Engineer: The surface this binder covers on its target, a bacterial protein-glutamate O-methyltransferase (perhaps one domain of it), is a strand running into a loop, with a helix contributing too. The binder is a 93-residue miniprotein.

Target sequence: MISAVRMFSNNFTSAQNQQRQDMINQRYNEIYSHELAHQRAGGSLAGGIVIERDANGIPVGGHVPIKMPALDKNNPDKTIKDANTVISSAMAPSDPSDQDYKVANQARSIKSQAEAYKNTHPEVGQKLDVRG

Starting binder sequence: SDEDEDEEEVELILLFESEDGKKLKVEIEPLVGLDKKGNKIYRNPLFRVIDEDGNVILMFWAPGAKFTKEELINMTIEELKKNGMDDYKLTNQ

Folding the sequences together gives this model.
């Protein structure tokens, strides 16, 4: 069915082909902008932007993986700072998804663990973070 | 009652082990449906990568529809690989 695929492409006018390409580009930009908001706010904790496409090459979605901080008992202030970064990343788009809220809530849980650890180990949270 | 905005059901659990014997658990939380043949299909999965200490170390999600179980497994393997956990092998499923 290779010939059938080429025949469908050849039946479009120049204007229809340009309109289709404009639609593809617009969808890509909308998705990319949403994921870029996550990535920019997530800084070093955010991974690469991934764009998902359907069988016709049309962008249908995207994601940015987020590294979650773990409690660092030697530096719980860094854990708190990184958790706040994840919360900001998850909430950065203007219309966060249900999954974005779940990511933010996971980071809030980690933040609470670090705060509780500081309350039971007051001498630990006073070290300077020279790595910055 | 059972509104969709507060769904906490983990549908799939994947277990991974590295050559060092380190373990990861990946919890996958999708909306579940059936195709016309009655096979499970998954929509909008959320993935949680959990280390041996119970820490969530990586999260990602995929918008979209009609993922198979095999597709969810492959997405997990690819994200682990991209995030420096390429020595981990699936031990269940």
């Amino acid at each position: 069915m290779i010939s059938a695929v080429r025949m469908f492409s050849n039946n479009f006018t120049s204007a229809q082909n340009q309109q289709r390409q404009d639609m593809i580009n617009q969808r890509y930009n909308e998705i990319y902008s949403h994921e870029l908001a996550h990535q920019r706010a997530g800084g070093s904790l955010a991974g690469g932007i991934v764009i998902e496409r359907d069988a016709n090459g049309i962008p249908v979605g995207g994601h940015v993986p987020i590294k979650m901080p773990a409690l660092d008992k030697n530096n719980p202030d860094k854990t708190i700072k990184d958790a706040n970064t994840v919360i900001s990343s998850a909430m950065a788009p203007s219309d966060p998804s249900d999954q974005d809220y779940k990511v933010a809530n996971q980071a809030r849980s980690i933040k609470s663990q670090a705060e509780a650890y500081k309350n039971t180990h007051p001498e630990v949270g006073q070290k300077l973070d020279v790595r910055g | 009652s059972d509104e969709d905005e507060d769904e906490e059901e983990v549908e799939l659990i994947l277990l991974f082990e590295s050559e060092d014997g380190k373990k990861l658990k990946v919890e996958i939380e999708p909306l579940v449906g059936l195709d016309k043949k009655g096979n499970k299909i998954y929509r909008n999965p959320l993935f949680r990568v959990i280390d041996e200490d119970g820490n969530v170390i990586l999260m990602f999600w995929a918008p979209g529809a009609k993922f198979t179980k095999e597709e969810l497994i492959n997405m997990t393997i690819e994200e682990l690989k991209k995030n420096g956990m390429d020595d981990y092998k699936l031990t269940n499923q």

What holds the two together at the start?

Analyst: Mostly binder residues 55 to 63. Met59 pairs backbone to backbone with the target's Ile66 and packs on its Met68, Val103 and Gln106. Phe60 packs on target Pro65, while Trp61 packs on target Gln99 and hydrogen-bonds to Asp100. From the binder's helix, Glu79 hydrogen-bonds to target His63. These structures, and every verdict on binding below, are computed estimates from predicted interfaces; nobody has measured them.

Engineer: Start with the binder's strand residue Leu46, which packs on target Lys102. Does p.Leu46Pro help or hurt?

Analyst: It hurts, by prediction, so the starting design remains the baseline. The mutant has no reliably placed complex, so its new contacts can't be read. Proline can't offer a backbone N-H and fits poorly in strands, which is a likely reason.

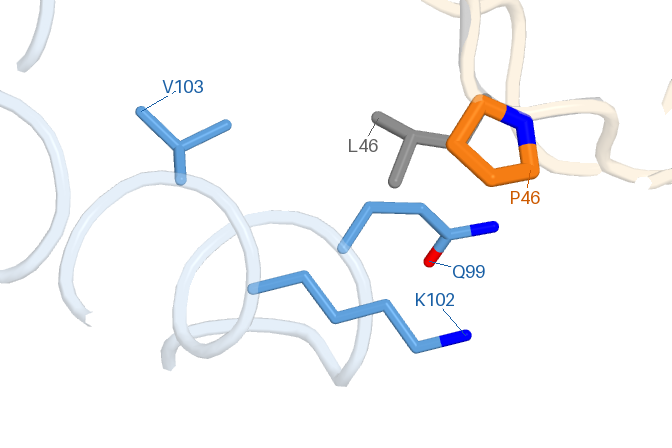
Close-up of p.Leu46Pro laid onto the earlier design's pose, with the old side chain gray, the new one orange and target residues Gln99, Lys102 and Val103 blue. Throughout, dashed lines are the polar contacts of just the one model drawn; the description keeps to bonds found in a majority of the models.

Engineer: Next, p.Glu7Arg/p.Glu79Arg/p.Lys82Arg. Glu7 has no steady contact, Glu79 hydrogen-bonds to target His63, and Lys82 only grazes target Val50. Is binding gained or reduced?

Analyst: Reduced, the model expects, and the baseline stands. Again the predicted placement is too uncertain to list contacts. Reversing the charge at 79 probably costs the bond to His63, though the three changes can't be separated.

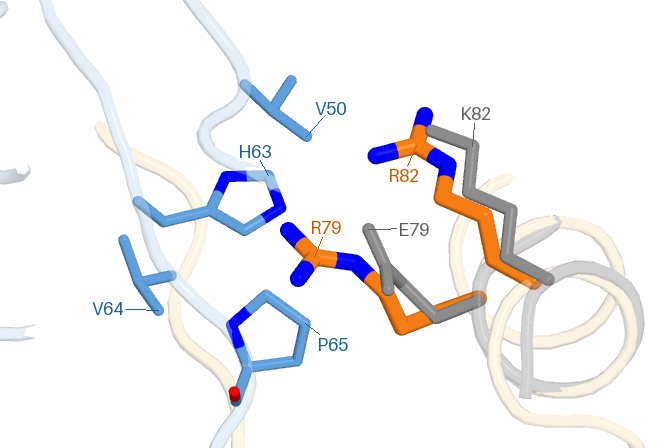
Close-up of p.Glu79Arg and p.Lys82Arg laid onto the earlier design's pose, with target residues Val50, His63, Val64 and Pro65.

Engineer: Asn44, in a binder loop, lightly touches target Gln99. Is binding impaired by p.Asn44Met?

Analyst: Yes, impaired according to the prediction; the baseline is unchanged. The mutant's pose can't be trusted in detail. Methionine gives up a polar amide near a polar glutamine, which may be part of the cost.

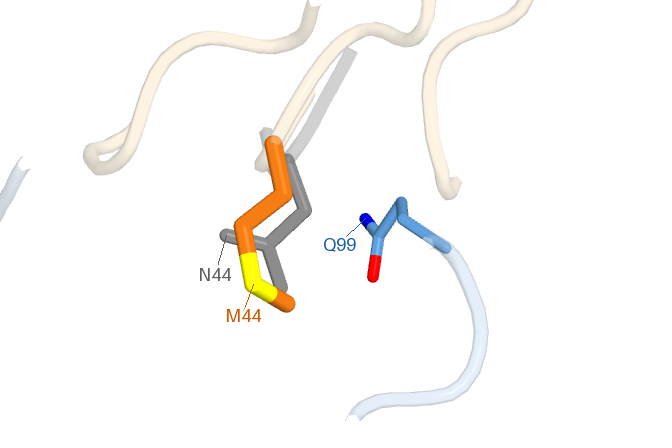
Close-up of p.Asn44Met laid onto the earlier design's pose, with target residue Gln99.

Engineer: Rate p.Leu46Gln/p.Ile57Trp/p.Trp61Lys: helps, hurts, or neutral? Leu46 packs on target Lys102, Ile57 brushes target Lys67 and Met68, and Trp61 packs on Gln99 and hydrogen-bonds to Asp100.

Analyst: Hurts, as modelled, so the baseline holds. No dependable interface emerges for this mutant. Lysine could still attract Asp100 by charge, but it lacks tryptophan's broad aromatic surface, a plausible loss. The blame can't be divided among the three changes.

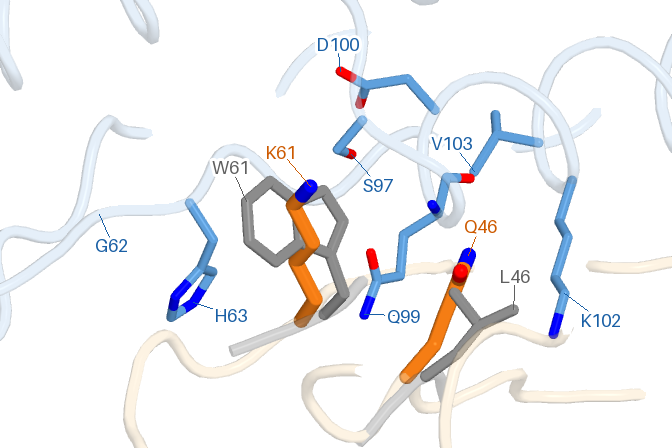
Close-up of p.Leu46Gln and p.Trp61Lys laid onto the earlier design's pose, with target residues Gly62, His63, Ser97, Gln99, Asp100, Lys102 and Val103.

Engineer: Ala62 sits in the loop just after the binder's strand and barely meets target Glu52. Does p.Ala62Pro give better affinity than the baseline has?

Analyst: No, poorer predicted affinity; the baseline stays put. Where the mutant would sit is unclear. Proline's ring restricts the backbone, and that rigidity may not suit this loop.

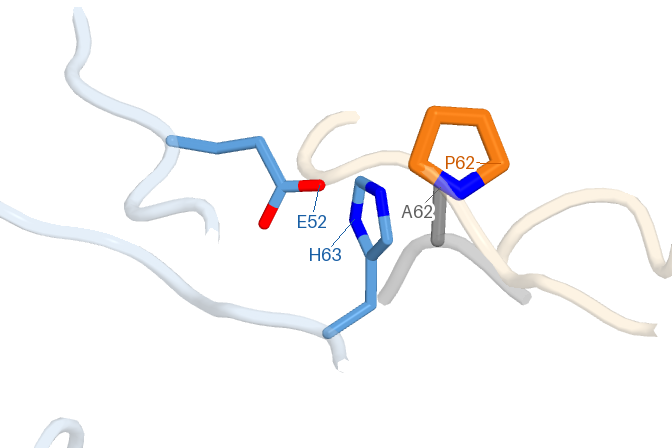
Close-up of p.Ala62Pro laid onto the earlier design's pose, with target residues Glu52 and His63.

Engineer: Leu58, on the binder's central contact strand, packs on target Lys67. What's the effect of p.Leu58Ile on binding?

Analyst: Negative, in the prediction, and the baseline is kept. The complex isn't placed well enough to compare contacts. Isoleucine is as greasy as leucine and the same size, differing only in where it branches, so the contacts don't explain this result.

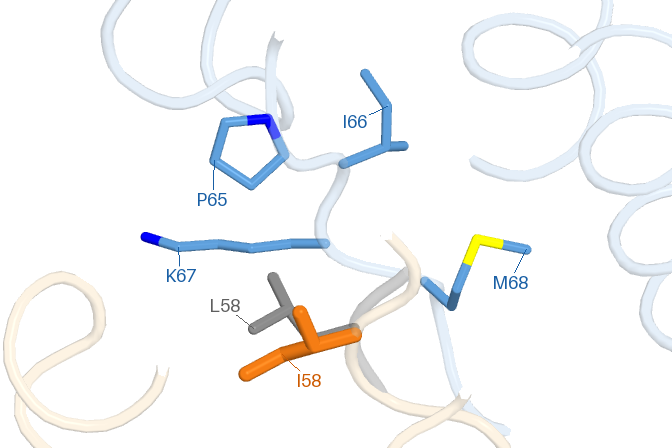
Close-up of p.Leu58Ile laid onto the earlier design's pose, with target residues Pro65, Ile66, Lys67 and Met68.

Engineer: Back to the helix, where Glu79 hydrogen-bonds to target His63. Does p.Glu79Tyr help or hurt?

Analyst: It's predicted to hurt, leaving the baseline as it was. This mutant also lacks a trustworthy pose. Tyrosine is polar at its tip but has no negative charge to offer the histidine, which may be what's missed.

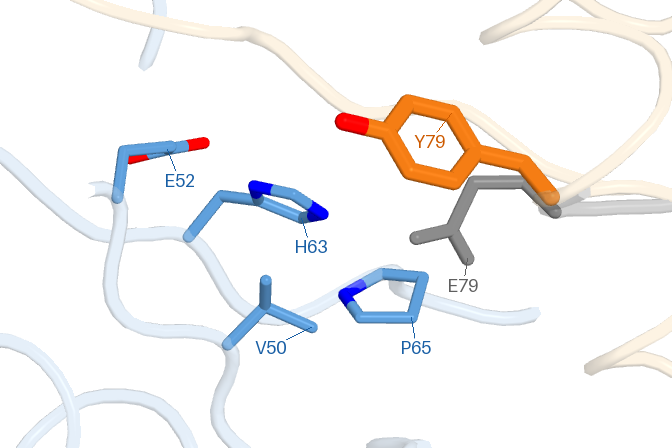
Close-up of p.Glu79Tyr laid onto the earlier design's pose, with target residues Val50, Glu52, His63 and Pro65.

Engineer: Now p.Glu29Ala/p.Leu58Met/p.Pro63Gly. Glu29 barely reaches target Lys102, Leu58 packs on Lys67, and Pro63 packs on Gly62. Is binding gained or reduced?

Analyst: Gained, and by a wide margin in the prediction. This mutant becomes the baseline. Ala29 has no steady contact, Met58 packs on target Pro65, and Gly63 lightly touches Val60, Gly61, Gly62 and Gln99. Elsewhere, Pro45's backbone now hydrogen-bonds to Gln99, Phe67 packs on Glu52, and Glu79 adds packing on Pro65. Glycine's flexibility may let the loop settle, but the changes came together.

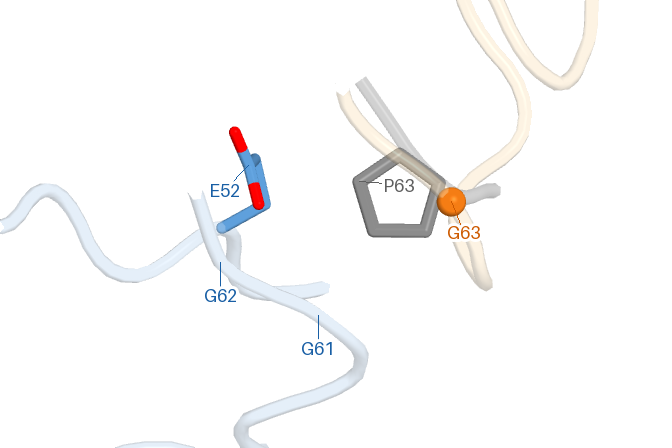
Close-up of p.Pro63Gly, with target residues Glu52, Gly61 and Gly62.

Engineer: From that baseline, is binding impaired by p.Asn44Leu/p.Asn55His/p.Phe67His? The old residues pack on target Gln99, Ala70 and Glu52, respectively.

Analyst: Yes, severely impaired by the model's estimate, so the baseline remains. Leu44 still packs on Gln99 and adds a backbone hydrogen bond to it, and His55 still packs on Ala70, but His67 hardly meets Glu52. The backbone bonds from Pro45 and Ala62 to Gln99 disappear, as does Glu79's packing on Pro65. Histidine's smaller ring may cover Glu52 less well than phenylalanine's, though no single change can be blamed.

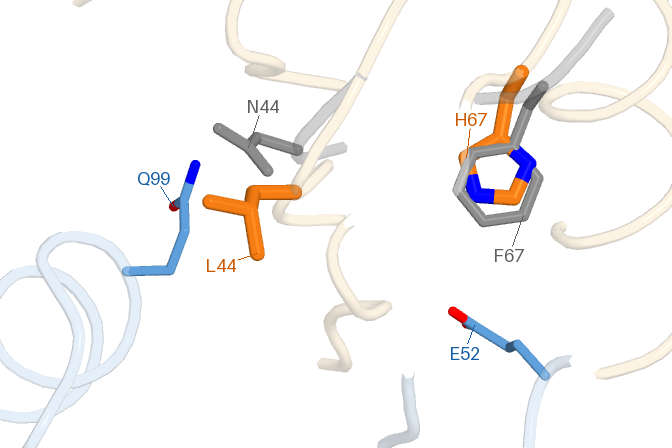
Close-up of p.Asn44Leu and p.Phe67His, with target residues Glu52 and Gln99.

Engineer: Asn83, on the binder's helix, only skims target Gly47 and Pro65. Rate p.Asn83His: helps, hurts, or neutral?

Analyst: Hurts, and the predicted drop is large. The baseline carries on. The mutant's position on the target is unresolved. Histidine is bulkier, but such light contacts don't explain so big a loss.

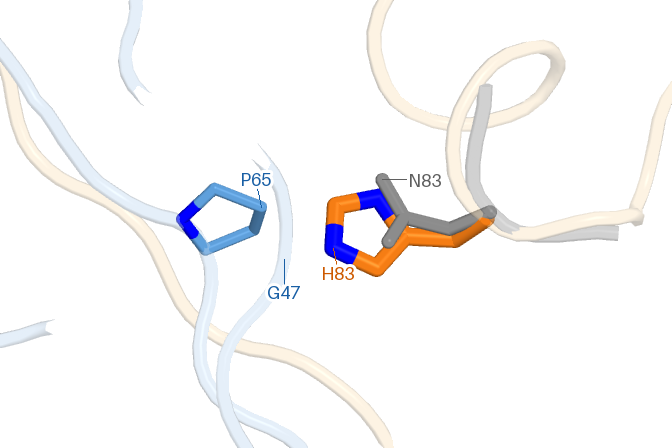
Close-up of p.Asn83His laid onto the earlier design's pose, with target residues Gly47 and Pro65.

Engineer: Does p.Leu46Phe/p.Ile57Pro/p.Ala62His give better affinity than the baseline has? Leu46 packs on target Lys102, Ile57 pairs backbone to backbone with Met68, and Ala62's backbone hydrogen-bonds to Gln99.

Analyst: No, far poorer affinity is predicted, and the baseline stays. There's no firm pose to inspect. Proline at 57 can't supply a backbone N-H within a pairing strand, a likely contributor, but the other two changes may matter as well.

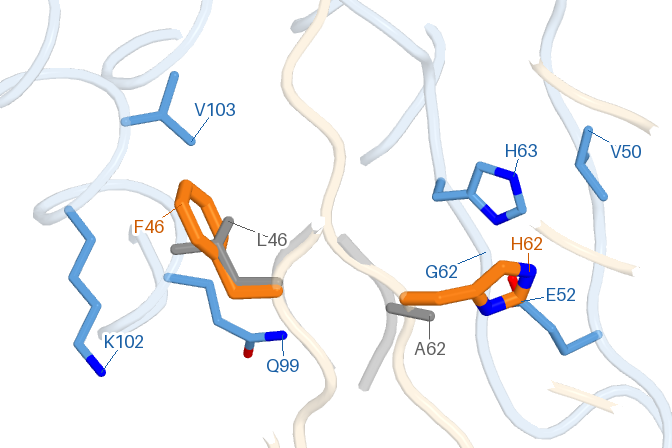
Close-up of p.Leu46Phe and p.Ala62His laid onto the earlier design's pose, with target residues Val50, Glu52, Gly62, His63, Gln99, Lys102 and Val103.

Engineer: Met58 packs on target Pro65 in the baseline. What's the effect of p.Met58Leu?

Analyst: Positive, by prediction, and this mutant is the new baseline, still carrying Ala29 and Gly63. Leu58 packs on Lys67 again, as it did at the start. That swap of contacts doesn't itself explain the gain. It does suggest that methionine wasn't what made the earlier triple mutant better.

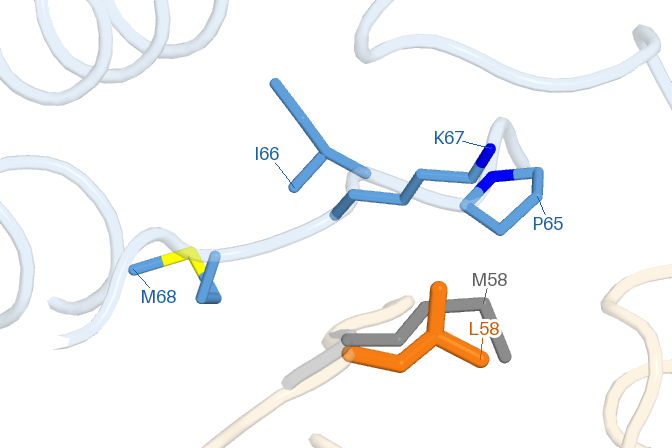
Close-up of p.Met58Leu, with target residues Pro65, Ile66, Lys67 and Met68.

Engineer: Does p.Arg48Thr/p.Val56Tyr/p.Ile57Tyr help or hurt? Arg48 hydrogen-bonds to target Gln106, Val56 packs on Met68, and Ile57 pairs with Met68 through its backbone.

Analyst: It hurts badly in the prediction; the baseline is retained. The model can't settle on an interface. Threonine is much shorter than arginine and may not reach Gln106, but the two tyrosines are equally open to suspicion.

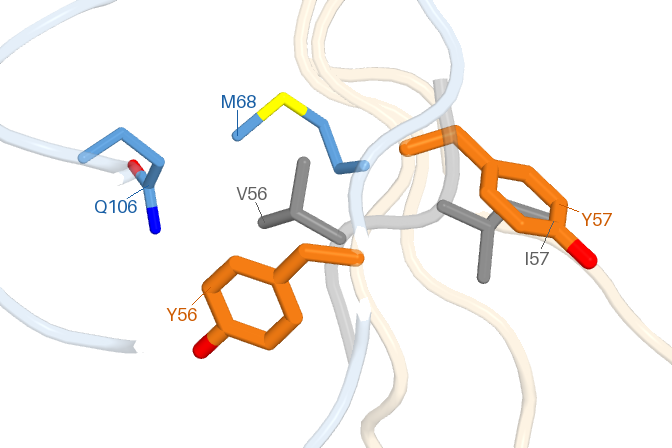
Close-up of p.Val56Tyr and p.Ile57Tyr laid onto the earlier design's pose, with target residues Met68 and Gln106.

Engineer: Take p.Leu58Phe/p.Ala65Ile/p.Phe67Tyr. Leu58 packs on target Lys67, Ala65 pairs with Val60 by backbone and packs on it, and Phe67 packs on Glu52. Is binding gained or reduced?

Analyst: Reduced, heavily, if the model is right, so the baseline persists. Phe58 still packs on Lys67, Ile65 packs on Glu52 and Val60 without the backbone bond, and Tyr67 hydrogen-bonds to Glu52. Two bonds vanish elsewhere: Arg48 to Gln106 and Glu79 to His63. The added bulk at 58 and 65 may disturb the fit, outweighing Tyr67's new bond.

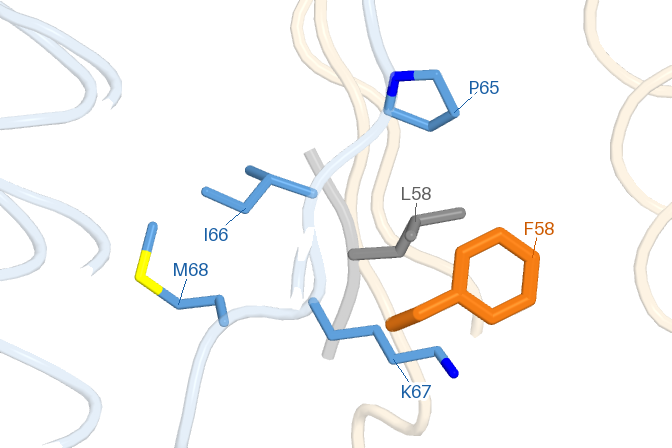
Close-up of p.Leu58Phe, with target residues Pro65, Ile66, Lys67 and Met68.

Engineer: Is binding impaired by p.Leu46Met/p.Ile57Val/p.Phe67Leu? Here Leu46 packs on target Lys102, Ile57 pairs with Met68, and Phe67 packs on Glu52.

Analyst: Yes, strongly impaired, the prediction says, and the baseline survives. Met46 keeps Lys102, but Val57 merely brushes Ile66, Lys67 and Met68, and Leu67 has no steady contact. Trp61 gains packing on His38, evidently not enough to compensate. Leucine lacks phenylalanine's flat ring, which may be why Glu52 is left uncovered.

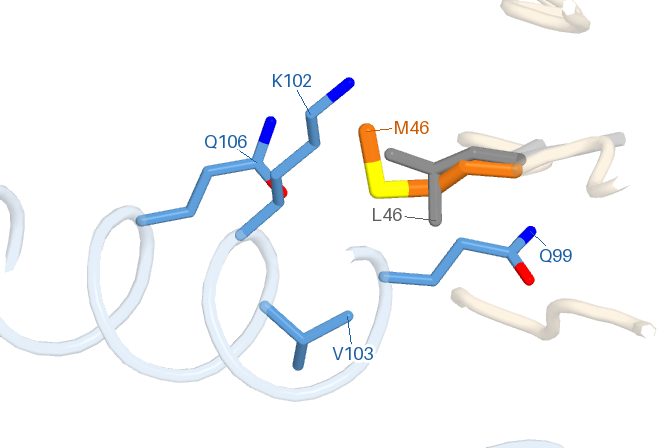
Close-up of p.Leu46Met, with target residues Gln99, Lys102, Val103 and Gln106.

Engineer: Rate p.Phe60Trp/p.Ala62Ile/p.Asn83Ser: helps, hurts, or neutral? Phe60 packs on target His63 and Pro65, Ala62's backbone hydrogen-bonds to Gln99, and Asn83 grazes Pro65 and Lys67.

Analyst: Helps, by prediction, and it becomes the baseline. Trp60 keeps His63 and Pro65. Ile62 holds the backbone bond and now packs on Glu52 and His63. Ser83 has no steady contact, Met75 newly packs on His63, and Asn44 stops packing on Gln99. The larger nonpolar side chains at 60 and 62 probably cover more of the target, but their shares are unknown.

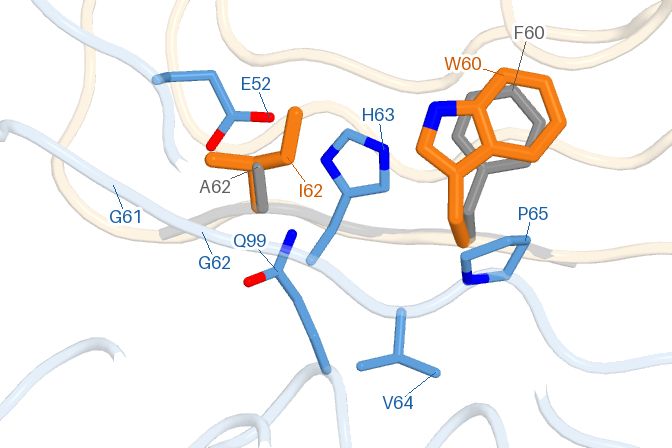
Close-up of p.Phe60Trp and p.Ala62Ile, with target residues Glu52, Gly61, Gly62, His63, Val64, Pro65 and Gln99.

Engineer: Where does that leave the design?

Analyst: This last mutant is the overall best, predicted to bind far better than the start, with a confidently modelled interface. It differs by Ala29, Trp60, Ile62, Gly63 and Ser83.

Final binder sequence: SDEDEDEEEVELILLFESEDGKKLKVEIAPLVGLDKKGNKIYRNPLFRVIDEDGNVILMWWIGGAKFTKEELINMTIEELKKSGMDDYKLTNQ

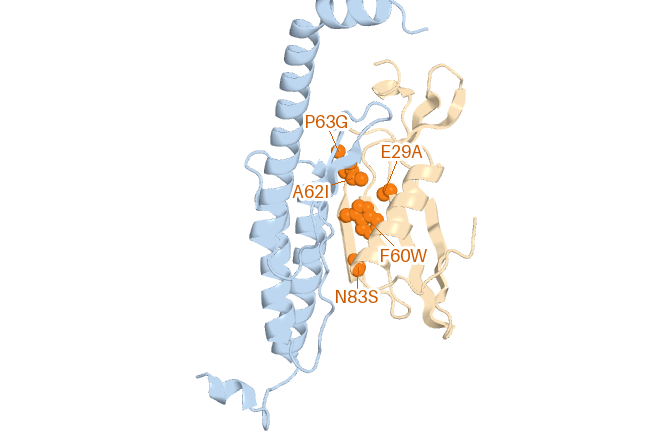
The whole final complex, with the target pale blue, the binder pale orange and the side chains that differ from the start as orange spheres.

Engineer: So what does this target want from a binder?

Analyst: The predictions favor a strand at binder positions 57 to 61 that pairs by backbone with target Ile66 and Met68. Leucine is the best choice tried at 58: isoleucine alone did worse, and methionine gave way to it. Every replacement of Ile57 coincided with a loss, always alongside other changes.

Aromatic residues suit 60 and 61, facing His63 and Pro65, and Gln99 and Asp100. At 62, a nonpolar isoleucine looks favorable, whereas proline does not. Glycine at 63 came with the largest gain, but not alone.

On the helix, an acid at 79 suits His63; tyrosine alone did worse, as did arginine in company. Phenylalanine at 67 seems the best cover for Glu52, since histidine, tyrosine and leucine all appeared in losing combinations. The predictions also advise against proline at 46, methionine at 44 and histidine at 83.